Client: This site on the PA4642 family protein mixes positively charged side chains with aromatic rings. How can a minibinder cover the greasy parts while giving the polar groups partners to replace water?

The target is: MALSQPATFNEEWSDERVFAYLNQLPPSGVNADFHVLYHAFKHMRPTDYERLLTQFIADGRDINAKDPEGQRIHDVIAKFPRQSAPFLEVLAKFA

The starting binder is: GEITIEFVGMEGDEELKKQVTELVKEIAKEIGKEDLKYDVKIEKKNGLYDIEVTVDAPNKNPAKIFVSIPEPTDLFYIIERLFNFAMDLIDAQ

Folding the sequences together gives this model.
Amino acid sequence: MALSQPATFNEEWSDERVFAYLNQLPPSGVNADFHVLYHAFKHMRPTDYERLLTQFIADGRDINAKDPEGQRIHDVIAKFPRQSAPFLEVLAKFA
Amino acid sequence: GEITIEFVGMEGDEELKKQVTELVKEIAKEIGKEDLKYDVKIEKKNGLYDIEVTVDAPNKNPAKIFVSIPEPTDLFYIIERLFNFAMDLIDAQ
């Protein structure tokens, strides 16, 4: 069996599904804007993440929000080299 | 390496279990990590899917990655993402 996925695999997320992440509440001690950035990073494809970030910035949220260790989302993503490059490219668009 | 697939709060679908097992085997083969121990746990509750991947490598701490999503249209993509996250954690040790 080839590693082929069903047709529904790789579907672009709806705006409703993507933007619901903006309402995610952080765990105790974590900045709300950082949590949204990190939680979305774990779940979204880079193209969905770009749509999230567009609205995130439009809402006046802080893309430079820090985790409890003082790191921005860019720093956290860089720790995952198998995943980081396309997400960092997306983030660079919103500097 | 050992691959364990567990379903909680949902009927065990033998075809789905086979498909997830084959996905993990192919990913492990493609990255040359066939000798590690892999666990995938999928729990369904209240319309959400809690998905956890555990990778256990000799002489290292196990890596665990967890997400919670609505009924997935992207289940295999999510499992692949979690696998890659876990491998990054293993490699950082």

Consultant: We can take it substitution by substitution, comparing each candidate binder with the running best. All structures and binding changes here are computed predictions rather than observations.

Client: Binder Ser68, on strand 4, grazes target His43, while Phe85, on helix 2, nestles against target Phe41, Lys42, Phe80 and Gln83. Would p.Ser68Leu with p.Phe85Thr help or hurt the interaction?

Consultant: Hurt, the prediction says, and no reliable bound arrangement emerges. Threonine probably cannot fill the ring's space, though either substitution could be responsible.

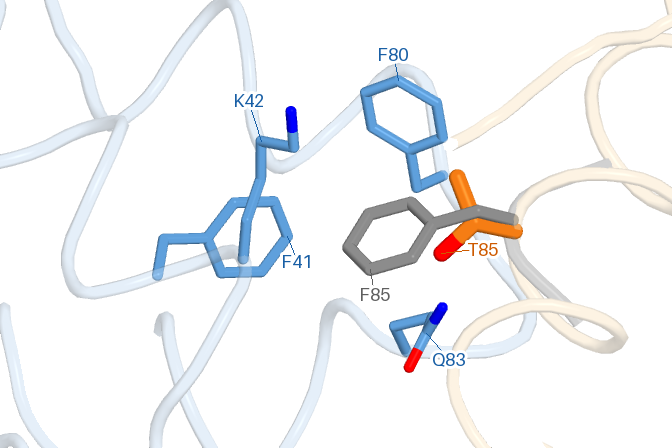
Here p.Phe85Thr is overlaid on the earlier pose, with the old side chain gray, the new orange, and target Phe41, Lys42, Phe80 and Gln83 blue. Each close-up shows one of several predicted models, with close polar atoms joined by dashes; some don't hold up in repeat predictions, and the text doesn't count them.

Client: Binder Val67, on strand 4, touches target Lys42 and His43. Arg81, on binder helix 2, hydrogen-bonds to the target's Phe41 and Met44 backbone and to Gln83, and touches its Phe87. Would p.Val67Tyr with p.Arg81Phe hurt the grip?

Consultant: Yes, predicted binding weakens greatly, with no dependable pose. Phenylalanine cannot supply arginine's side-chain hydrogen bonds, and tyrosine may crowd the strand.

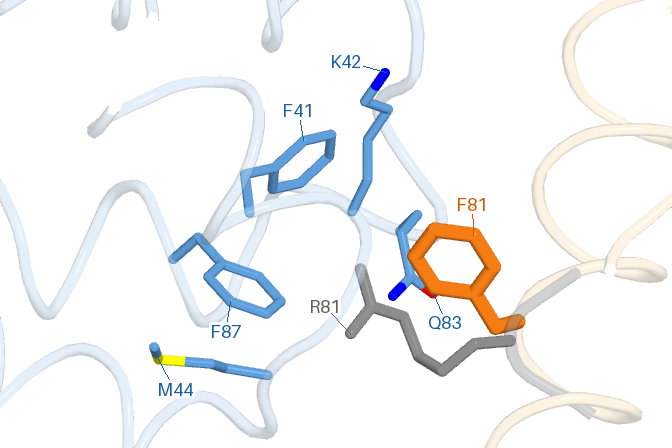
The p.Arg81Phe site is shown with target Phe41, Met44, Gln83 and Phe87.

Client: On binder helix 2, Asp88 and Asp91 form salt bridges with target Arg82. Asp88 also bonds to that arginine's backbone and touches target Phe80 and Pro81. Would p.Asp88Asn with p.Asp91Leu strengthen the grip?

Consultant: No, the modelled grip is far weaker and the placement uncertain. Removing both negative charges probably leaves the arginine poorly paired.

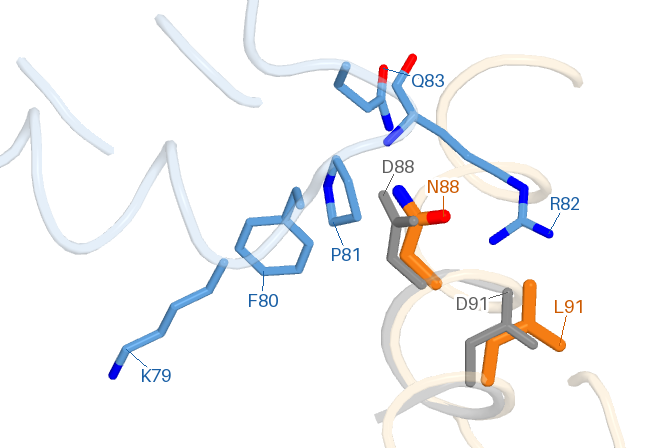
Both p.Asp88Asn and p.Asp91Leu are overlaid on the earlier pose by target Phe80, Pro81 and Arg82.

Client: Binder loop residue Thr73 skims target Thr8, Phe9 and Arg17, and Asn84, on helix 2, leans on target Arg82. Summarise the consequence of p.Thr73Gln with p.Asn84Glu.

Consultant: Reduced binding is predicted, without a trustworthy structure to explain it. Another acid near an arginine is apparently no guarantee of a gain.

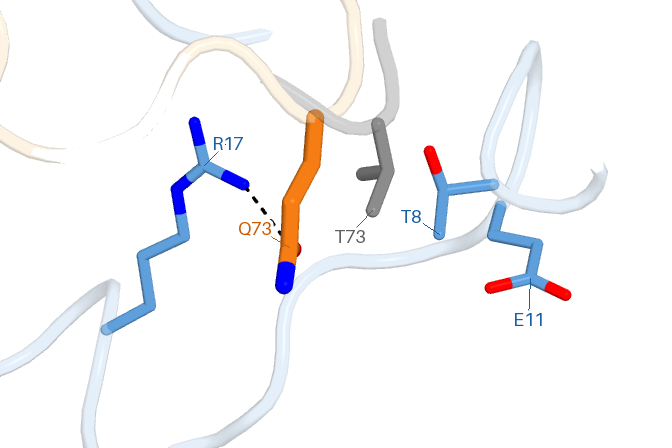
The p.Thr73Gln site appears with target Thr8, Glu11 and Arg17.

Client: Binder Met87, on helix 2, also touches target Arg82, bonding to it through its own backbone. Would p.Asn84Asp with p.Met87Trp help or hurt?

Consultant: Hurt badly, by the prediction. The new contacts are unresolved, but altered charge or added bulk might disturb the fit around that arginine.

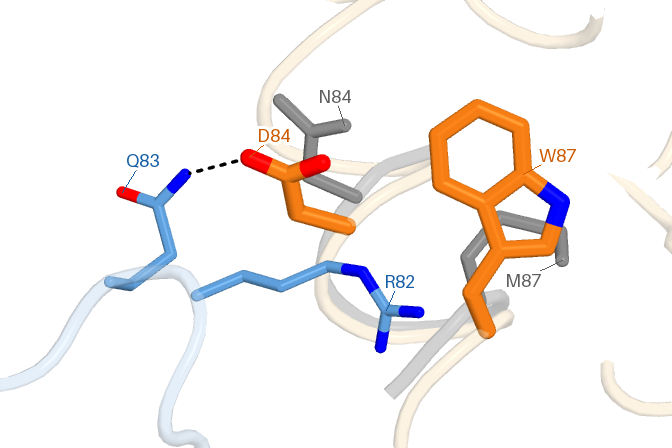
Both p.Asn84Asp and p.Met87Trp appear with target Arg82 and Gln83.

Client: Binder Glu22, on helix 1, has no lasting target contact. Would p.Glu22Arg, with p.Asn84Ile beside target Arg82, hurt the grip?

Consultant: Yes, computed binding falls sharply, and the pose is in doubt. Branched, nonpolar isoleucine may suit this helix position poorly, though its effect is not isolated.

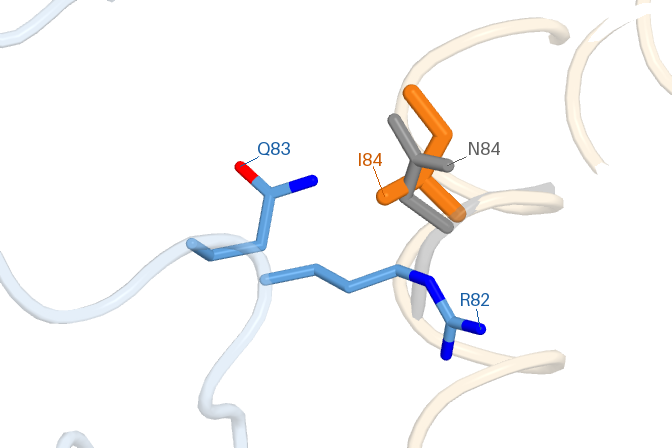
Target Arg82 and Gln83 are drawn with p.Asn84Ile.

Client: Binder Phe66, on strand 4, hydrogen-bonds through its backbone to target Lys42. Would p.Phe66Arg, with p.Asn84Val beside target Arg82, strengthen the grip?

Consultant: No, it is expected to weaken greatly, with no settled placement. Valine may share isoleucine's drawbacks, and the new arginine could repel the target's lysine.

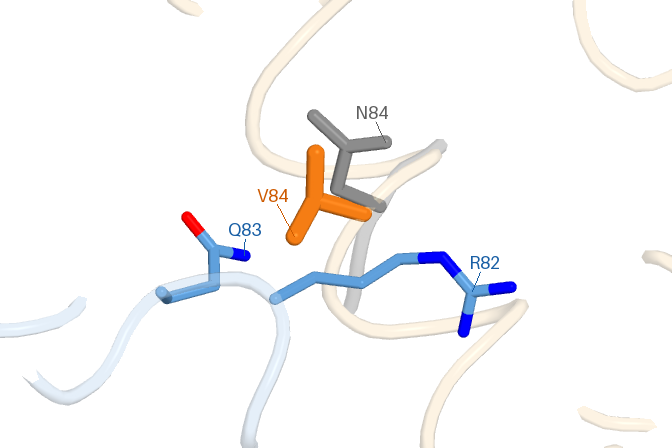
The earlier pose carries an overlay of p.Asn84Val near target Arg82 and Gln83.

Client: Binder loop residue Asp74 bonds to the backbone of target Asn10, and Asp91 pairs with target Arg82. Summarise the consequence of p.Asp74Asn with p.Asp91Glu.

Consultant: Reduced predicted binding, with uncertain contacts. One substitution removes a charge and the other moves one, and either might matter.

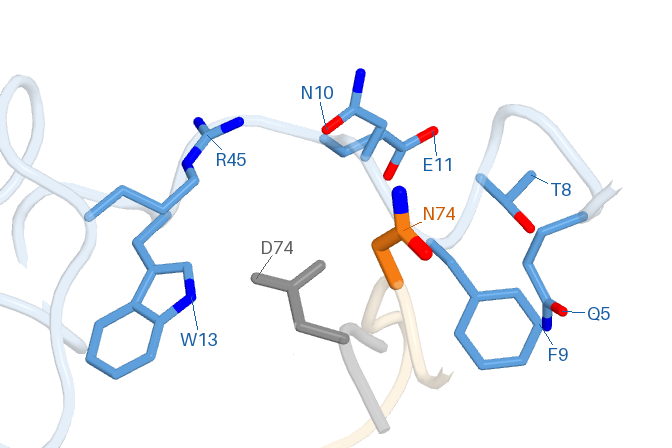
The p.Asp74Asn site is shown with target residues including Asn10, Trp13 and Arg45.

Client: Would p.Asp91Glu alone, at that salt bridge to target Arg82, help or hurt?

Consultant: Hurt, in the model, and no clear pose results. Glutamate keeps the charge but adds a carbon, so reach probably matters.

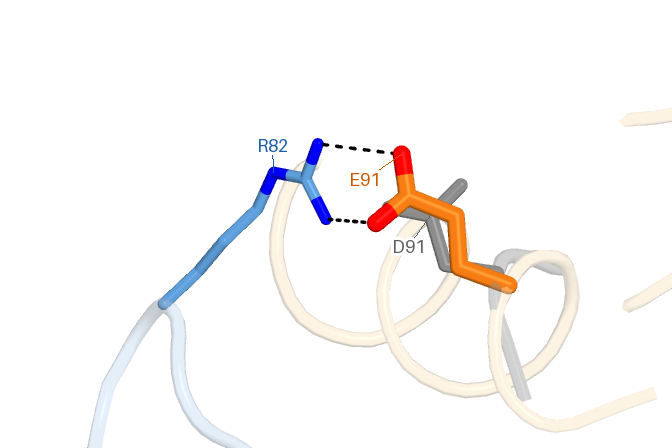
Target Arg82 is drawn with p.Asp91Glu.

Client: Would p.Glu22Lys, at the helix 1 position lacking a steady partner, hurt the grip?

Consultant: No, predicted binding holds about steady. Lysine finds no regular partner either, which may explain the tolerance, although binder Asp74 loses its bond to target Asn10. The substitution is not kept.

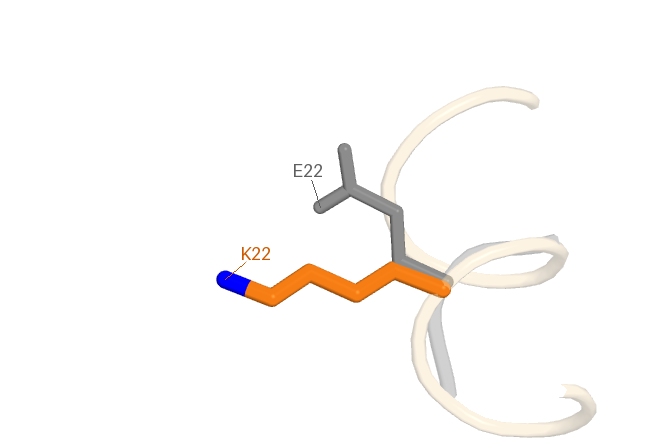
For p.Glu22Lys, the old binder is overlaid on the new pose, with no target residue close enough to draw.

Client: Binder Asp88 touches target Phe80 and Pro81 and holds target Arg82 by both backbone and charge. Would p.Asp88Glu strengthen the grip?

Consultant: No, the computed grip weakens and the arrangement becomes unreliable. The shorter acid probably has the spacing to make those contacts together.

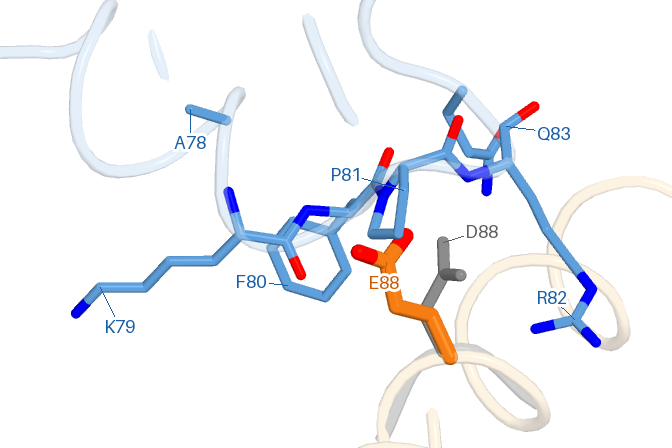
An overlay on the earlier pose shows p.Asp88Glu with target Phe80, Pro81 and Arg82.

Client: The starting binder remains the running best, then. Its Pro70, on strand 4, has no persistent target contact. Summarise the consequence of p.Pro70Trp.

Consultant: Enhanced binding is predicted, and this becomes the running best. Tryptophan lies against target Arg17 and Tyr21, whose flat groups probably suit its broad ring. Binder Ile78 also gains contact with target His43, while binder Asp74 lets go of target Asn10.

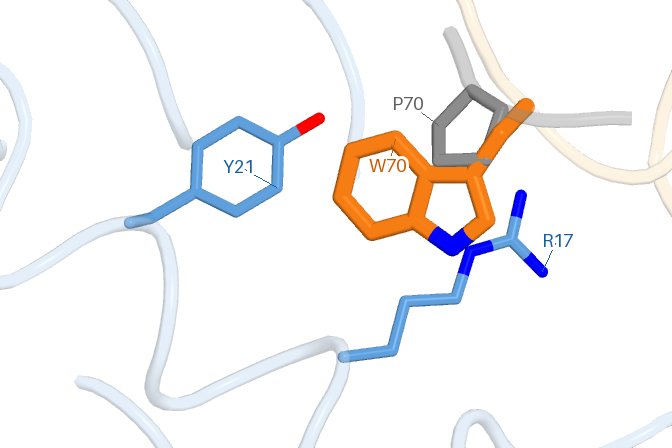
The p.Pro70Trp site appears with target Arg17 and Tyr21.

Client: Binder Asp74 now touches and hydrogen-bonds to target Trp13 and forms a salt bridge with target Arg45. Gln19, on binder helix 1, grazes target Gln5. Would p.Gln19Glu with p.Asp74Tyr help or hurt?

Consultant: Help, by the prediction, and both carry forward. Tyrosine rests against target Trp13, His43 and Arg45, bonding to the backbone of the latter two. Glutamate only brushes target Met1 and Leu3, and binder Glu71 gains a salt bridge to target Arg17. Tyrosine's mix of packing and hydrogen bonding plausibly outweighs the lost charge pair, but neither substitution is tested alone.

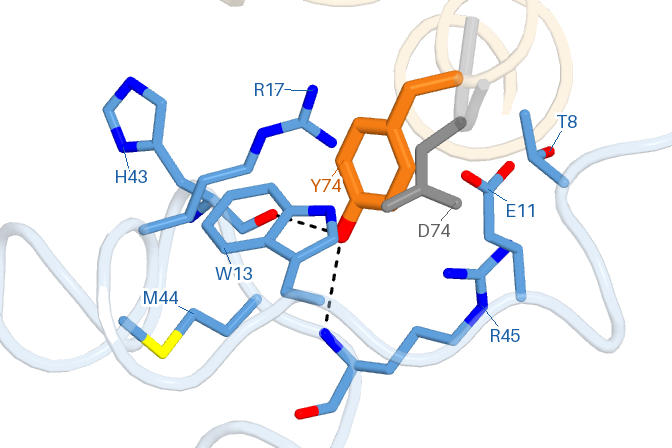
The p.Asp74Tyr site is shown with target Trp13, His43, Met44 and Arg45.

Client: Binder Leu23, on helix 1, touches target Leu3 in the starting design but now has no stable partner. Would p.Leu23Trp hurt the grip?

Consultant: Yes, modelled binding weakens greatly. Tryptophan reaches target Lys42, but the binder shifts, and its Phe66, Ser68 and Glu71 lose their links to target Lys42, His43 and Arg17, respectively. The new contact seems to come at the expense of established ones.

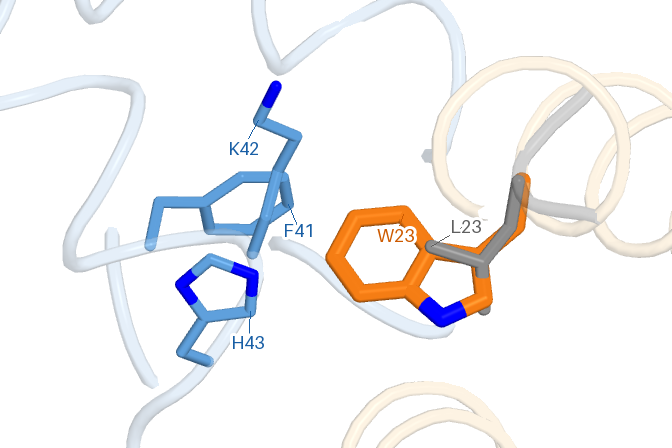
With the old binder overlaid on the new pose, p.Leu23Trp appears by target Phe41, Lys42 and His43.

Client: Binder Asn84 now touches target Arg82 and Gln83, and Phe85 still meets target Phe41, Lys42, Phe80 and Gln83. Would p.Asn84Met with p.Phe85Arg strengthen the grip?

Consultant: No, the predicted grip is much weaker. The binder sits differently, with methionine lacking a steady partner and arginine bonding to the backbone of target Thr8. A positive charge probably suits the ring's former surroundings poorly, though methionine may contribute.

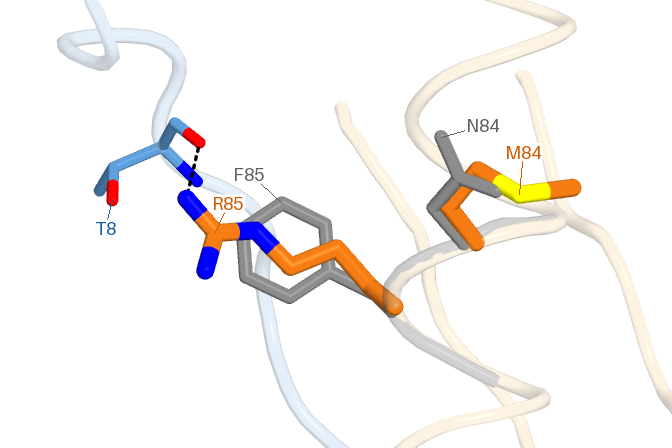
With the old binder overlaid on the new pose, p.Phe85Arg and p.Asn84Met are shown with target Thr8.

Client: Summarise the consequence of p.Asn84Asp alone, at that contact with target Arg82 and Gln83.

Consultant: Greatly reduced binding is computed, with no credible pose. Aspartate is nearly asparagine's size, which suggests that the neutral amide itself matters.

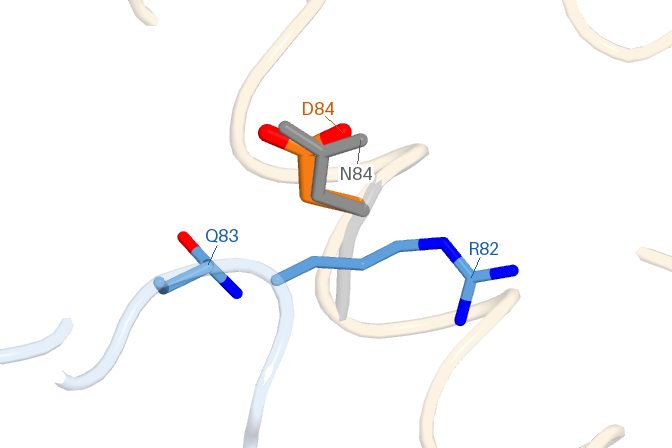
Here p.Asn84Asp is overlaid on the earlier pose beside target Arg82 and Gln83.

Client: Would p.Asn84Trp, at the same contact, help or hurt?

Consultant: Hurt severely, in the model, again leaving the placement uncertain. The ring may be too large for a spot that suits a small amide.

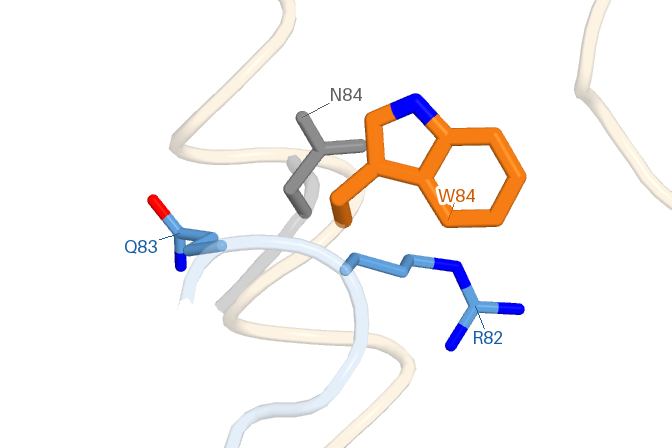
Target Arg82 and Gln83 accompany p.Asn84Trp, overlaid on the earlier pose.

Client: Binder loop residue Pro72 makes no consistent target contact. Would p.Pro72Arg, with p.Asn84Asp beside target Arg82 and Gln83, hurt the grip?

Consultant: Yes, predicted binding drops steeply, and the contacts are unclear. The aspartate does that alone, so this says little about position 72.

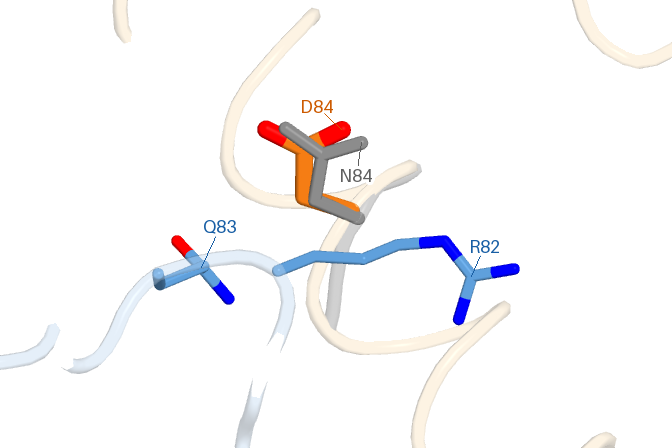
This candidate's p.Asn84Asp is overlaid on the earlier pose near target Arg82 and Gln83.

Client: Binder Leu23 still lacks a partner, while Arg81 bonds to the target's Phe41 and Met44 backbone and to Gln83, and touches its Phe87. Would p.Leu23Met with p.Arg81Lys strengthen the grip?

Consultant: Yes, predicted binding strengthens, and both are kept. Lysine retains those hydrogen-bond partners and lies against target Lys42 and Gln83, while methionine makes no lasting contact. Binder Glu19 and Ile69 gain packing with target Leu3 and Trp13, respectively, and the backbone of binder Pro72 bonds to target Arg17. The binder loses Glu71's salt bridge, Met87's backbone bond and Asn84's contact with target Gln83. Lysine's compact tip may fit better, or methionine may adjust the binder's own packing; their effects cannot be separated.

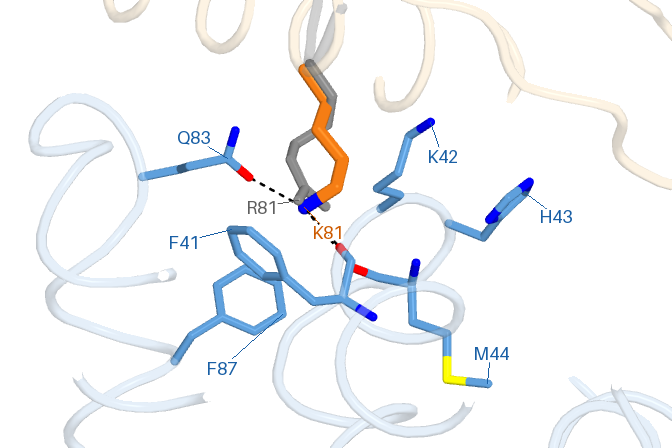
The p.Arg81Lys site appears with target Phe41, Lys42, Met44 and Gln83.

Client: Which design is best overall?

Consultant: The one combining p.Gln19Glu, p.Leu23Met, p.Pro70Trp, p.Asp74Tyr and p.Arg81Lys, which is predicted to bind far better than the start.

Its sequence is: GEITIEFVGMEGDEELKKEVTEMVKEIAKEIGKEDLKYDVKIEKKNGLYDIEVTVDAPNKNPAKIFVSIWEPTYLFYIIEKLFNFAMDLIDAQ

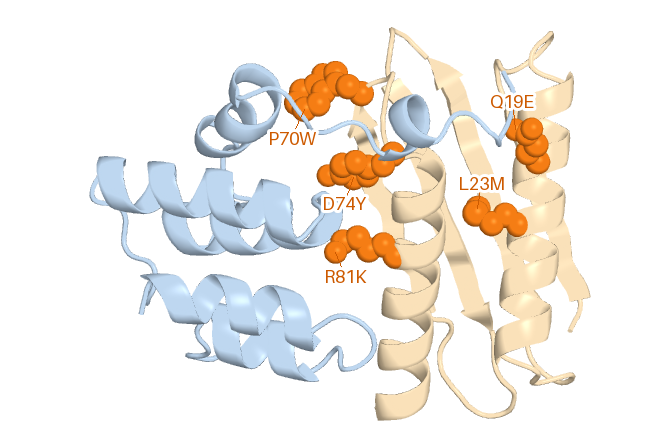
The final complex shows the target in pale blue and the binder in pale orange, with side chains changed from the start as orange spheres.

Client: So what does this target want from a binder?

Consultant: On binder helix 2, the predictions favor short acids at 88 and 91 for target Arg82, with asparagine beside them at 84. Judging from paired substitutions, they also favor phenylalanine at 85 against target Phe41 and Phe80, and a positive hydrogen-bond donor at 81 for the target's Phe41 and Met44 backbone. Aromatic residues extend the modelled interface: tryptophan at 70 against target Arg17 and Tyr21 and, less certainly, tyrosine at 74 against target Trp13 and Arg45, which in the final design also bonds to target Asp48.

The predictions argue against lengthening either helix acid, neutralising both, replacing binder Asn84 or putting tryptophan at 23. More tentatively, they discourage losing the ring at 85 or the charged donor at 81.